# Reading a binder against DUF1905, one substitution at a time

The target is a DUF1905 domain-containing protein from the Patescibacteria group.

Target sequence: MKVFAIHGKVWKYEGPAGWYFVYVDKKISEKLREEKSAKRVAWGYIQIRAKVGKTSWDTTVFPTKEGPYLLAIKASVRKKEGIDEGDTVRVACTLL

Starting binder: SIELYEYLKSLSKKELKKEIRKMKREFEKKMKSLKKSGASIHEMENASDFYGAVNIAAADAMQEINNQ

Computed backbone of the complex, before any changes:
């Protein structure tokens, strides 16, 4: 699997900076954990190119305790695309 | 490689608190260094989002230890 889509609600994690995440679906996450072509960096993070609306960026997805990966949607992307807490987004992802 | 949550969960409560403080200091130092070197907004945001994920794993690990 080289390409996958995220379709989910953006949620805010409270902290000094305030971080915004969306979950990667559980079935996709299980496949990602087995994906041999994935470029893995520290702690099992996977390098991807993400696209929402008209904006693309290079980032990572992060494994979680409960299984699903997380994608952070960085501030400049949220500003460009008008994304806020509670919005449902579709993010096209490509393994790098 | 070992996932961050699994690593943090393996620590004693005392060690976990120490590691959390260490990671916070390392992040703060990284952000100061990036600002000093003129790093792009993209690079600064990536570092911040990485630390956000660290906070999630740390909170999960602390909750798990407190429930034991």
């Amino acid at each position: 699997m080289k390409v996958f889509a995220i379709h989910g609600k953006v949620w805010k994690y409270e902290g000094p900076a305030g971080w915004y995440f969306v979950y990667v679906d559980k079935k996709i996450s299980e496949k990602l954990r087995e994906e041999k072509s994935a470029k893995r960096v520290a702690w099992g993070y996977i390098q991807i190119r993400a696209k929402v609306g008209k904006t693309s960026w290079d980032t990572t997805v992060f494994p979680t305790k409960e299984g699903p990966y997380l994608l952070a949607i960085k501030a400049s992307v949220r500003k460009k695309e008008g994304i806020d807490e509670g919005d449902t987004v579709r993010v096209a992802c490509t393994l790098l | 490689s070992i996932e961050l949550y699994e690593y943090l969960k393996s620590l004693s409560k005392k060690e976990l608190k120490k590691e959390i403080r260490k990671m916070k200091r390392e992040f703060e130092k990284k952000m100061k260094s990036l600002k000093k070197s003129g790093a792009s907004i993209h690079e600064m945001e990536n570092a911040s989002d990485f630390y956000g994920a660290v906070n999630i794993a740390a909170a999960d690990a602390m909750q798990e230890i407190n429930n034991q």

Every structure here, and every change in binding, is a computer model's prediction, not something anyone has measured.

## F to A at position 50

F50 sits on the binder's helix 3, where its ring packs against the target's Y45. I wonder if you could help me understand the effect of F to A at position 50 on how well the binder is predicted to recognise the target.

Predicted recognition improves, so A50 is carried forward. The new side chain only grazes Y45, and D49 next door loses its packing on the target's K74. These contacts don't explain a gain; perhaps the large ring was a tight fit and the small alanine relieves it.

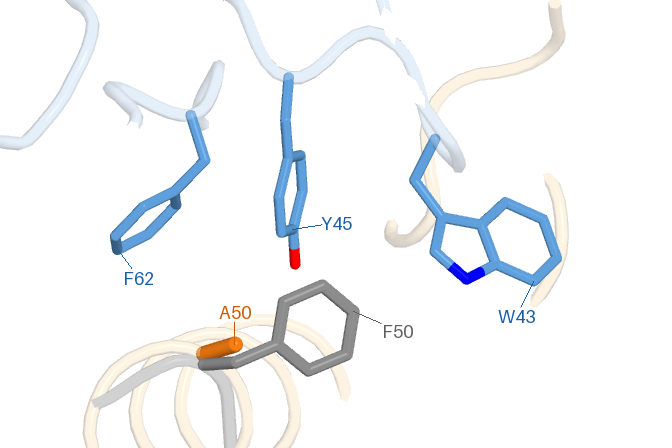
Close-up of F to A at position 50, with the old side chain in gray, the new one in orange, and the target's W43, Y45 and F62 in blue. Dashes in these pictures mark polar contacts in a single prediction; the description keeps to bonds found in a majority of the models.

## A to L at position 53

One turn along helix 3, the binder's A53 rests on the target's F62. So if I introduce A to L at position 53, does predicted binding go down?

Yes, it drops a long way, and the best design so far keeps its alanine. L53 touches more of the target, reaching both Y45 and F62, and H42 gains a hydrogen bond to K74, while S1 loses its bond to the backbone of G44. More contact is not a better fit here: leucine is probably too bulky for the space.

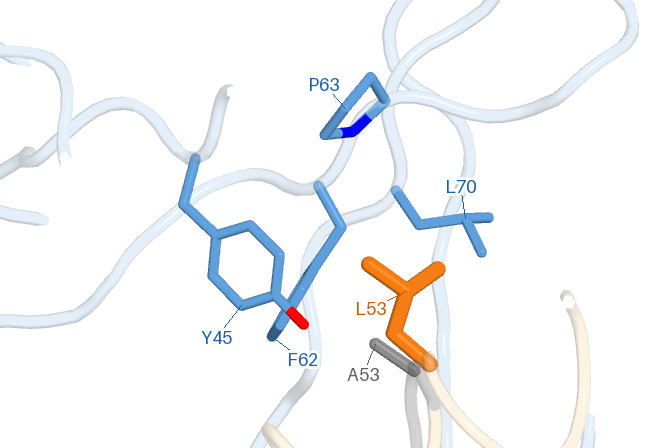
Close-up of A to L at position 53, with the target's Y45, F62, P63 and L70.

## S to F at position 1, L to W at position 4, N to R at position 55

In the best design so far, S1, in the binder's first loop, hydrogen-bonds to the backbone of the target's G44. L4, on helix 1, packs on W43. N55, on helix 3, packs on Y13 and W19 and bonds to Y13 through its own backbone. Before I put all three substitutions on the order sheet, tell me: do they hurt predicted binding?

Yes, predicted binding suffers badly, and the mutant is set aside. The binder settles in a different pose, with F1 against W19, F21 and F62, W4 against P16 and W19, and R55 without a lasting contact. Two new aromatic rings may favor this other arrangement, but the three changes can't be separated.

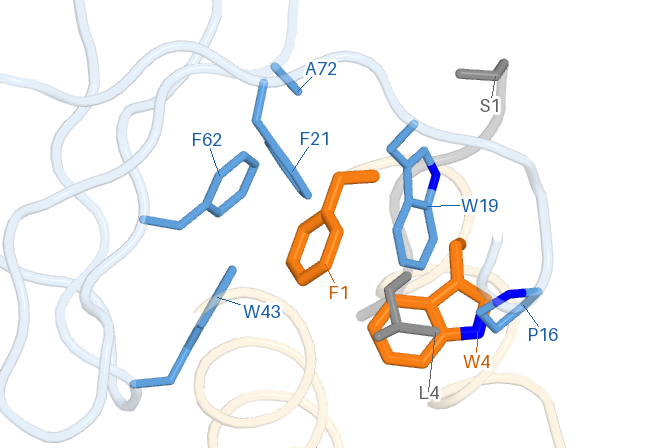
Close-up of S to F at position 1 and L to W at position 4, the old binder laid onto the new pose, with the target's P16, W19, F21, W43, F62 and A72.

## D to G at position 49, I to V at position 56, A to V at position 59

All three positions lie on helix 3. D49 packs on the target's A72, I56 nestles against Y13 and F21, and A59 just brushes Y13. Does this trio disrupt the binder's predicted association with the target?

Yes, association is severely disrupted, and the best design so far stands. The model can't place this mutant reliably, so there are no new contacts to read. Glycine leaves nothing where the acidic side chain was, which may matter, though any of the three could be responsible.

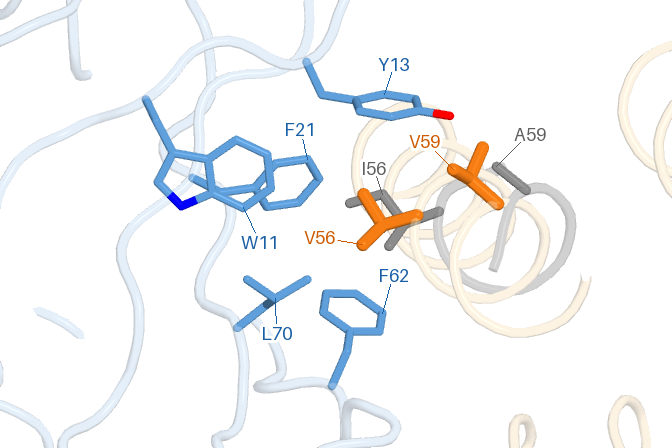
Close-up of I to V at position 56 and A to V at position 59, with the target's W11, Y13, F21, F62 and L70.

## E to L at position 3

E3, in the binder's first loop, forms a salt bridge with the target's R33 and packs on P63. What happens to predicted binding if we go with E to L at position 3?

It gets weaker, so E3 stays. L3 still packs on P63, and elsewhere H42 bonds to K74 and D49 packs on it. What goes missing is the charge pairing with R33, a plausible cost that the gains don't seem to cover.

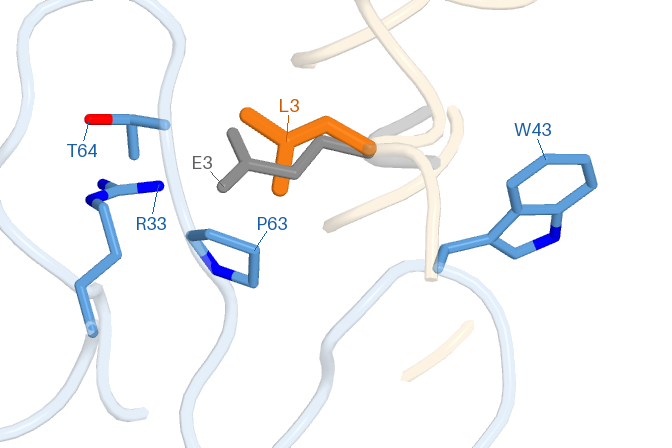
Close-up of E to L at position 3, with the target's R33, W43, P63 and T64.

## I to T at position 2, Y to G at position 5, E to L at position 45

I2, in the loop, packs on the target's W43, and Y5, on helix 1, lies along K65. E45, on helix 3, packs on K74 and S76, and its side chain hydrogen-bonds to S76 and to that residue's backbone. I wonder if you could help me understand the effect of changing all three on how well the binder is predicted to recognise the target.

Predicted recognition suffers greatly, and none of the three is kept. No trustworthy arrangement comes out of the model. Each substitution removes something, whether greasy bulk, an aromatic ring or hydrogen-bonding ability, and this mutant can't say which loss counts most.

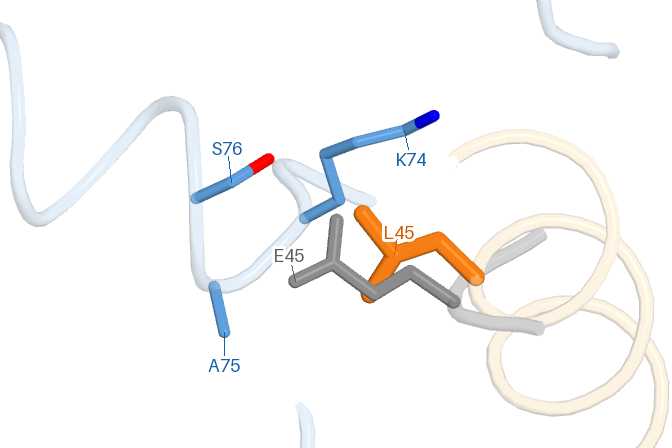
Close-up of E to L at position 45, the variant laid onto the earlier design's pose, with the target's K74, A75 and S76.

## E to L at position 3, G to E at position 52, I to F at position 56

E3 holds its salt bridge with the target's R33 and its packing on P63. On helix 3, G52 lightly touches W19 and F21, while I56 packs on Y13 and F21. So if I introduce these three together, does predicted binding go down?

Yes, it drops sharply, and the best design so far is unchanged. The predicted pose is too uncertain to list contacts. E3 to L was already unfavorable alone, but the larger fall suggests that the added bulk at 52, 56 or both does further harm.

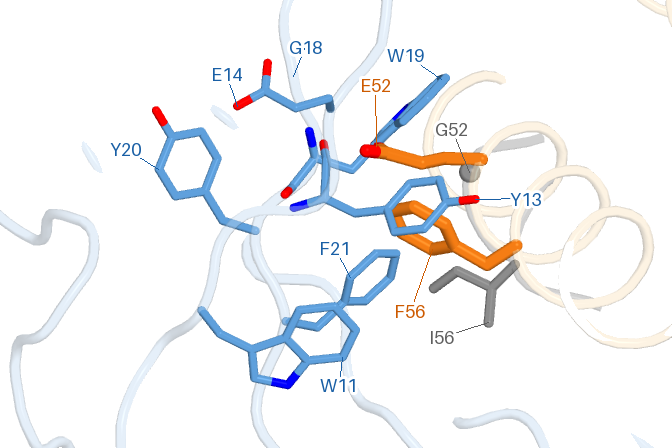
Close-up of I to F at position 56 and G to E at position 52, the variant laid onto the earlier design's pose, with the target's W11, Y13, E14, G18, W19, Y20 and F21.

## E to I at position 45

Here E45 changes alone, giving up a side chain that packs on the target's K74 and S76 and hydrogen-bonds to S76 and its backbone. Before I put E to I at position 45 on the order sheet, tell me: does it hurt predicted binding?

Yes, predicted binding suffers heavily, and E45 remains. The model no longer settles on a clear pose. Isoleucine's side chain can't form hydrogen bonds and carries no charge to set beside K74, which is probably why it fails here.

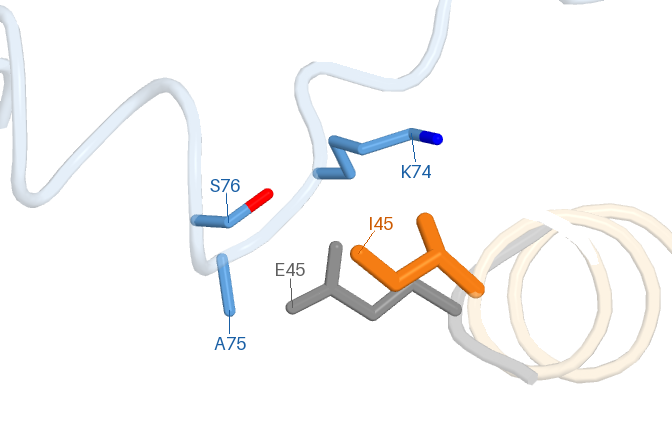
Close-up of E to I at position 45, the variant laid onto the earlier design's pose, with the target's K74, A75 and S76.

## D to L at position 49

D49, on helix 3, packs on the target's A72, with K74 close by. Does D to L at position 49 disrupt the binder's predicted association with the target?

Yes, strongly, so the aspartate stays. The new placement is too doubtful to interpret. A72 alone might seem to welcome a greasy residue, so the likelier loss is the negative charge near the positive K74.

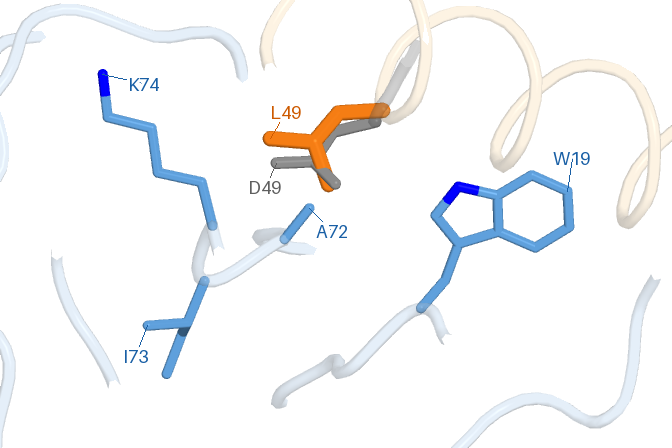
Close-up of D to L at position 49, with the target's W19, A72, I73 and K74.

## E to T at position 3, S to D at position 48, E to D at position 64

E3 pairs with the target's R33 and packs on P63. S48, on helix 3, hydrogen-bonds to W19 through both its backbone and its side chain. E64, near the end of that helix, only grazes K65. What happens to predicted binding if we go with all three?

It improves, and all three are carried forward. T3 keeps P63 but gives up R33, D48 keeps both bonds to W19, and D64 now packs on K65 and forms a salt bridge with it. H42 also bonds to K74, D49 packs on K74 and A53 on Y45, though S1 loses G44. The new charge pairing at K65 may help offset the one lost at R33, but the credit can't be divided.

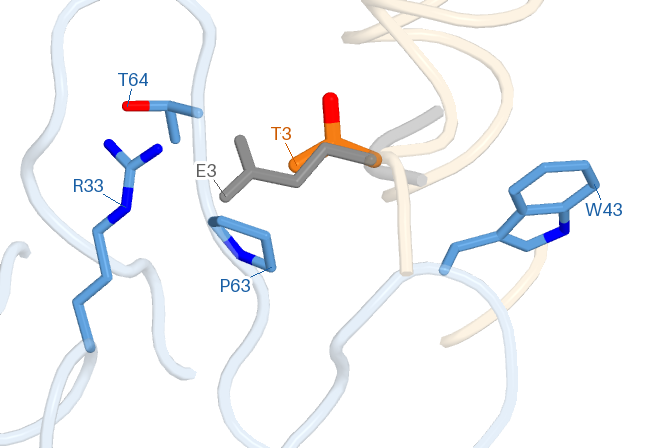
Close-up of E to T at position 3, with the target's R33, W43, P63 and T64.

## N to K at position 46, G to V at position 52, A to V at position 59

N46, on helix 3, hydrogen-bonds through its side chain to the target's K74 and to the backbone of D58. G52 skims W19 and F21, and A59 skims Y13. I wonder if you could help me understand the effect of this set on how well the binder is predicted to recognise the target.

Predicted recognition suffers severely, and the best design so far keeps all three residues. The model finds no pose it can stand behind. Lysine at 46 would bring a positive charge towards K74, a likely source of repulsion, but the two valines may contribute as well.

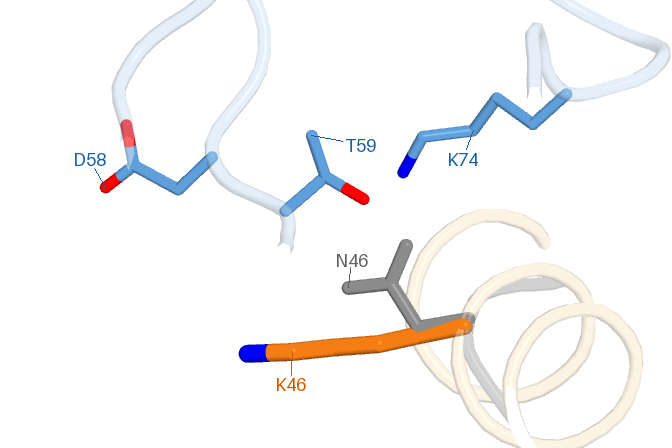
Close-up of N to K at position 46, the variant laid onto the earlier design's pose, with the target's D58, T59 and K74.

## I to V at position 2, Y to I at position 5, Y to E at position 7

I2 and Y7 both pack on the target's W43, and Y5 packs on K65. So if I introduce these three, does predicted binding go down?

Yes, by a wide margin, and the mutant is dropped. I5 still covers K65, but V2 and E7 scarcely meet W43. V54 moves onto W43, while I56 loses F62. Weaker cover over W43 is the likely trouble, with no telling whether position 2 or 7 matters more.

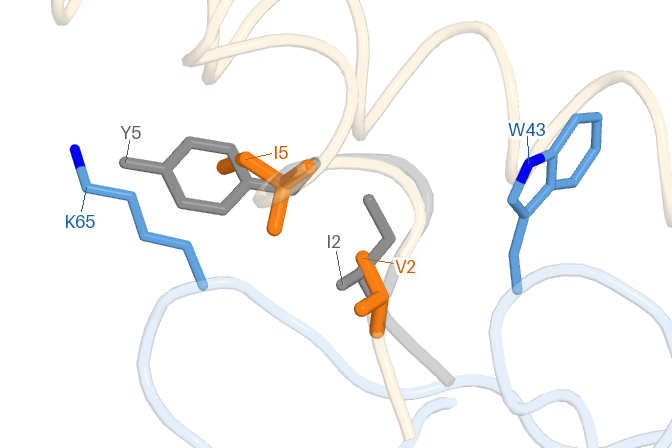
Close-up of Y to I at position 5 and I to V at position 2, with the target's W43 and K65.

## Y to I at position 7, E to R at position 45, N to I at position 55

Y7 packs on the target's W43. E45 packs on K74, A75 and S76 and hydrogen-bonds to S76 and its backbone. N55 packs on Y13 and W19, with a backbone bond to Y13. Before I put this trio on the order sheet, tell me: does it hurt predicted binding?

Yes, predicted binding suffers greatly, and nothing is carried forward. The mutant's pose can't be relied on. Arginine at 45 swaps a negative charge for a positive one beside K74, a probable problem, though the other two changes remain possible culprits.

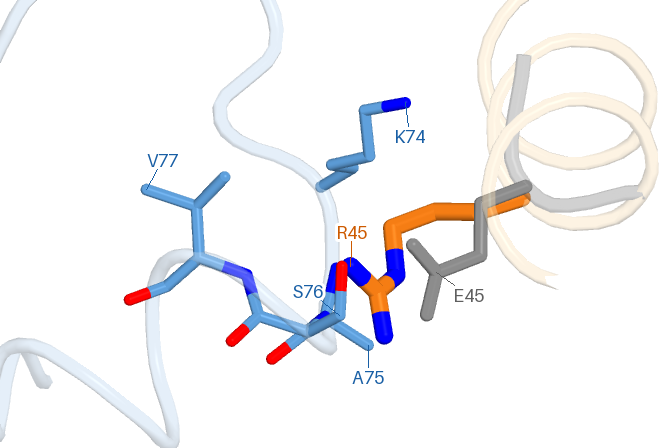
Close-up of E to R at position 45, the variant laid onto the earlier design's pose, with the target's K74, A75, S76 and V77.

## M to L at position 44

M44 is on helix 3 but has no lasting contact with the target. Does M to L at position 44 disrupt the binder's predicted association with the target?

No, association is essentially unaffected, and the best design so far keeps its methionine. L44 doesn't touch the target either. Swapping one greasy side chain for another, away from the interface, plausibly changes little.

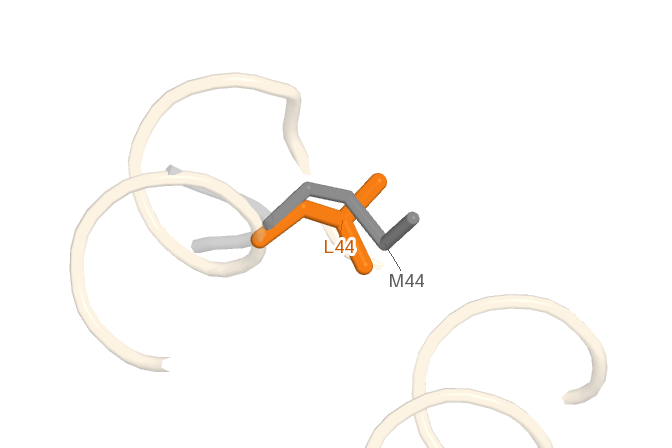
Close-up of M to L at position 44, where no target residue is close enough to be drawn.

## L to E at position 4

L4, on helix 1, packs on the target's W43. What happens to predicted binding if we go with L to E at position 4?

It gets much weaker, so L4 stays. The binder shifts to a different pose, in which E4 lies against G18 and W19. A charged side chain is a poor replacement for a greasy one on W43, which may be why the original arrangement is lost.

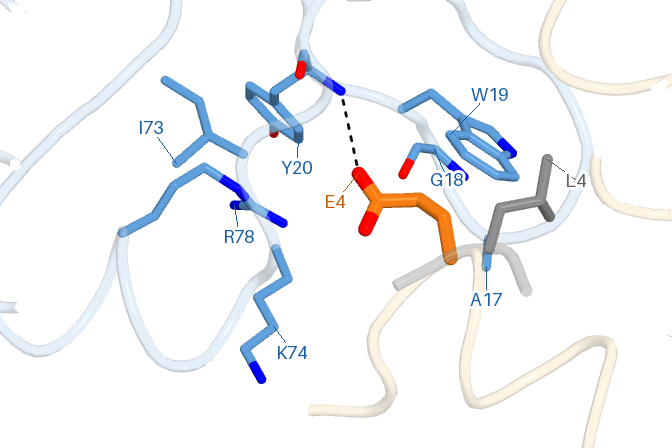
Close-up of L to E at position 4, the old binder laid onto the new pose, with the target's A17, G18, W19, Y20, I73, K74 and R78.

## Y to V at position 5, H to L at position 42, E to D at position 45

Y5 packs on the target's K65, and H42, at the start of helix 3, hydrogen-bonds to K74. E45 packs on K74, A75 and S76 and bonds to S76 and its backbone. I wonder if you could help me understand the effect of these three on how well the binder is predicted to recognise the target.

Predicted recognition suffers badly, and the original residues remain. Once more the model offers no firm pose. Aspartate keeps the charge at 45 but is shorter, so it may not reach S76 as glutamate does; the losses at 5 and 42 could matter too.

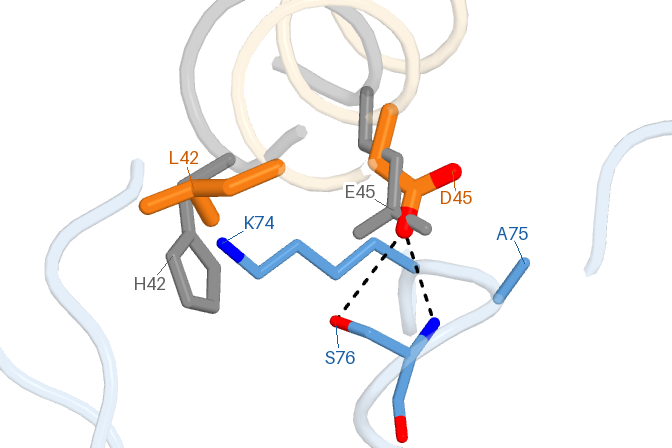
Close-up of E to D at position 45 and H to L at position 42, with the target's K74, A75 and S76.

## V to S at position 54

V54, on helix 3, barely meets the target's Y45. So if I introduce V to S at position 54, does predicted binding go down?

No, it goes up, and S54 is carried forward. S54 itself has no steady contact. Around it, A50 now packs on F62 and I56 on W11, while A53 loses Y45, and N55 loses both W19 and its backbone bond to Y13. This mix doesn't clearly explain the gain; a small polar residue may simply suit a spot with so little target to grip.

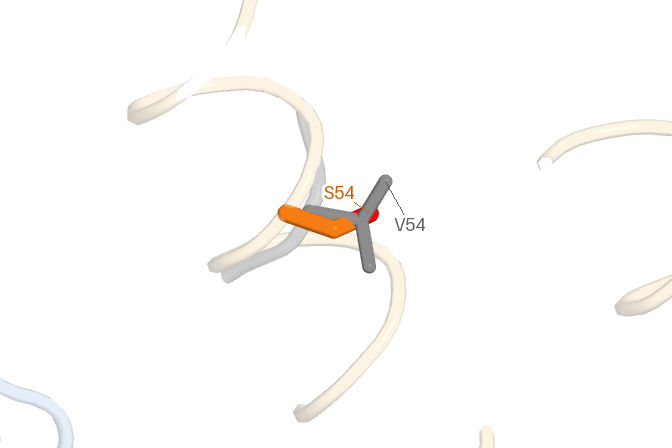
Close-up of V to S at position 54, where no target residue is close enough to be drawn.

## The best design overall

The last mutant is the best overall, and it is predicted to bind far better than the starting binder. It carries T3, D48, A50, S54 and D64.

Final binder: SITLYEYLKSLSKKELKKEIRKMKREFEKKMKSLKKSGASIHEMENADDAYGASNIAAADAMQDINNQ

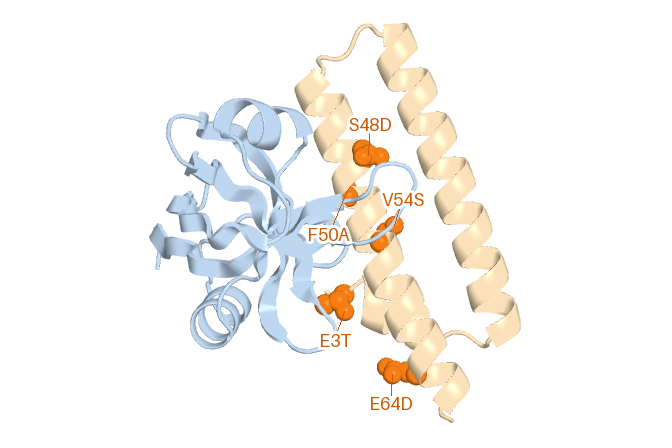
The whole final complex, with the target in pale blue, the binder in pale orange, and the side chains that differ from the start as orange spheres.

## What this target wants from a binder

The predictions favor a greasy and aromatic patch over the target's W43, built from I2, L4 and Y7. Glutamate at 4 fares badly alone; changes at 2 and 7 were tried only in groups, so their separate weight is uncertain. Y5 covers K65, again with only grouped evidence.

Along helix 3, they favor glutamate at 45, where isoleucine alone is very unfavorable and leucine, arginine and aspartate all appear in failing groups. Aspartate at 49 also looks important, since leucine alone does great harm. Both acids lie near the positive K74. N46 adds hydrogen bonds there, and D64 pairs with K65.

Where the helix meets Y45 and F62, small is favored: alanine at 50 helps, and leucine at 53 hurts. I56 fills a greasy pocket formed by W11, Y13 and F21, though its replacements were never tested alone. Position 48 can be serine or aspartate, both bonding to W19.

Position 3 is less settled: leucine is unfavorable alone, while threonine succeeds only alongside other changes. What the predictions advise against is extra bulk at 53, loss of the acids at 45 and 49, and a charge on W43 at position 4. Extra bulk at 52 or 59 and positive charge near K74 are also suspect, though only from grouped changes.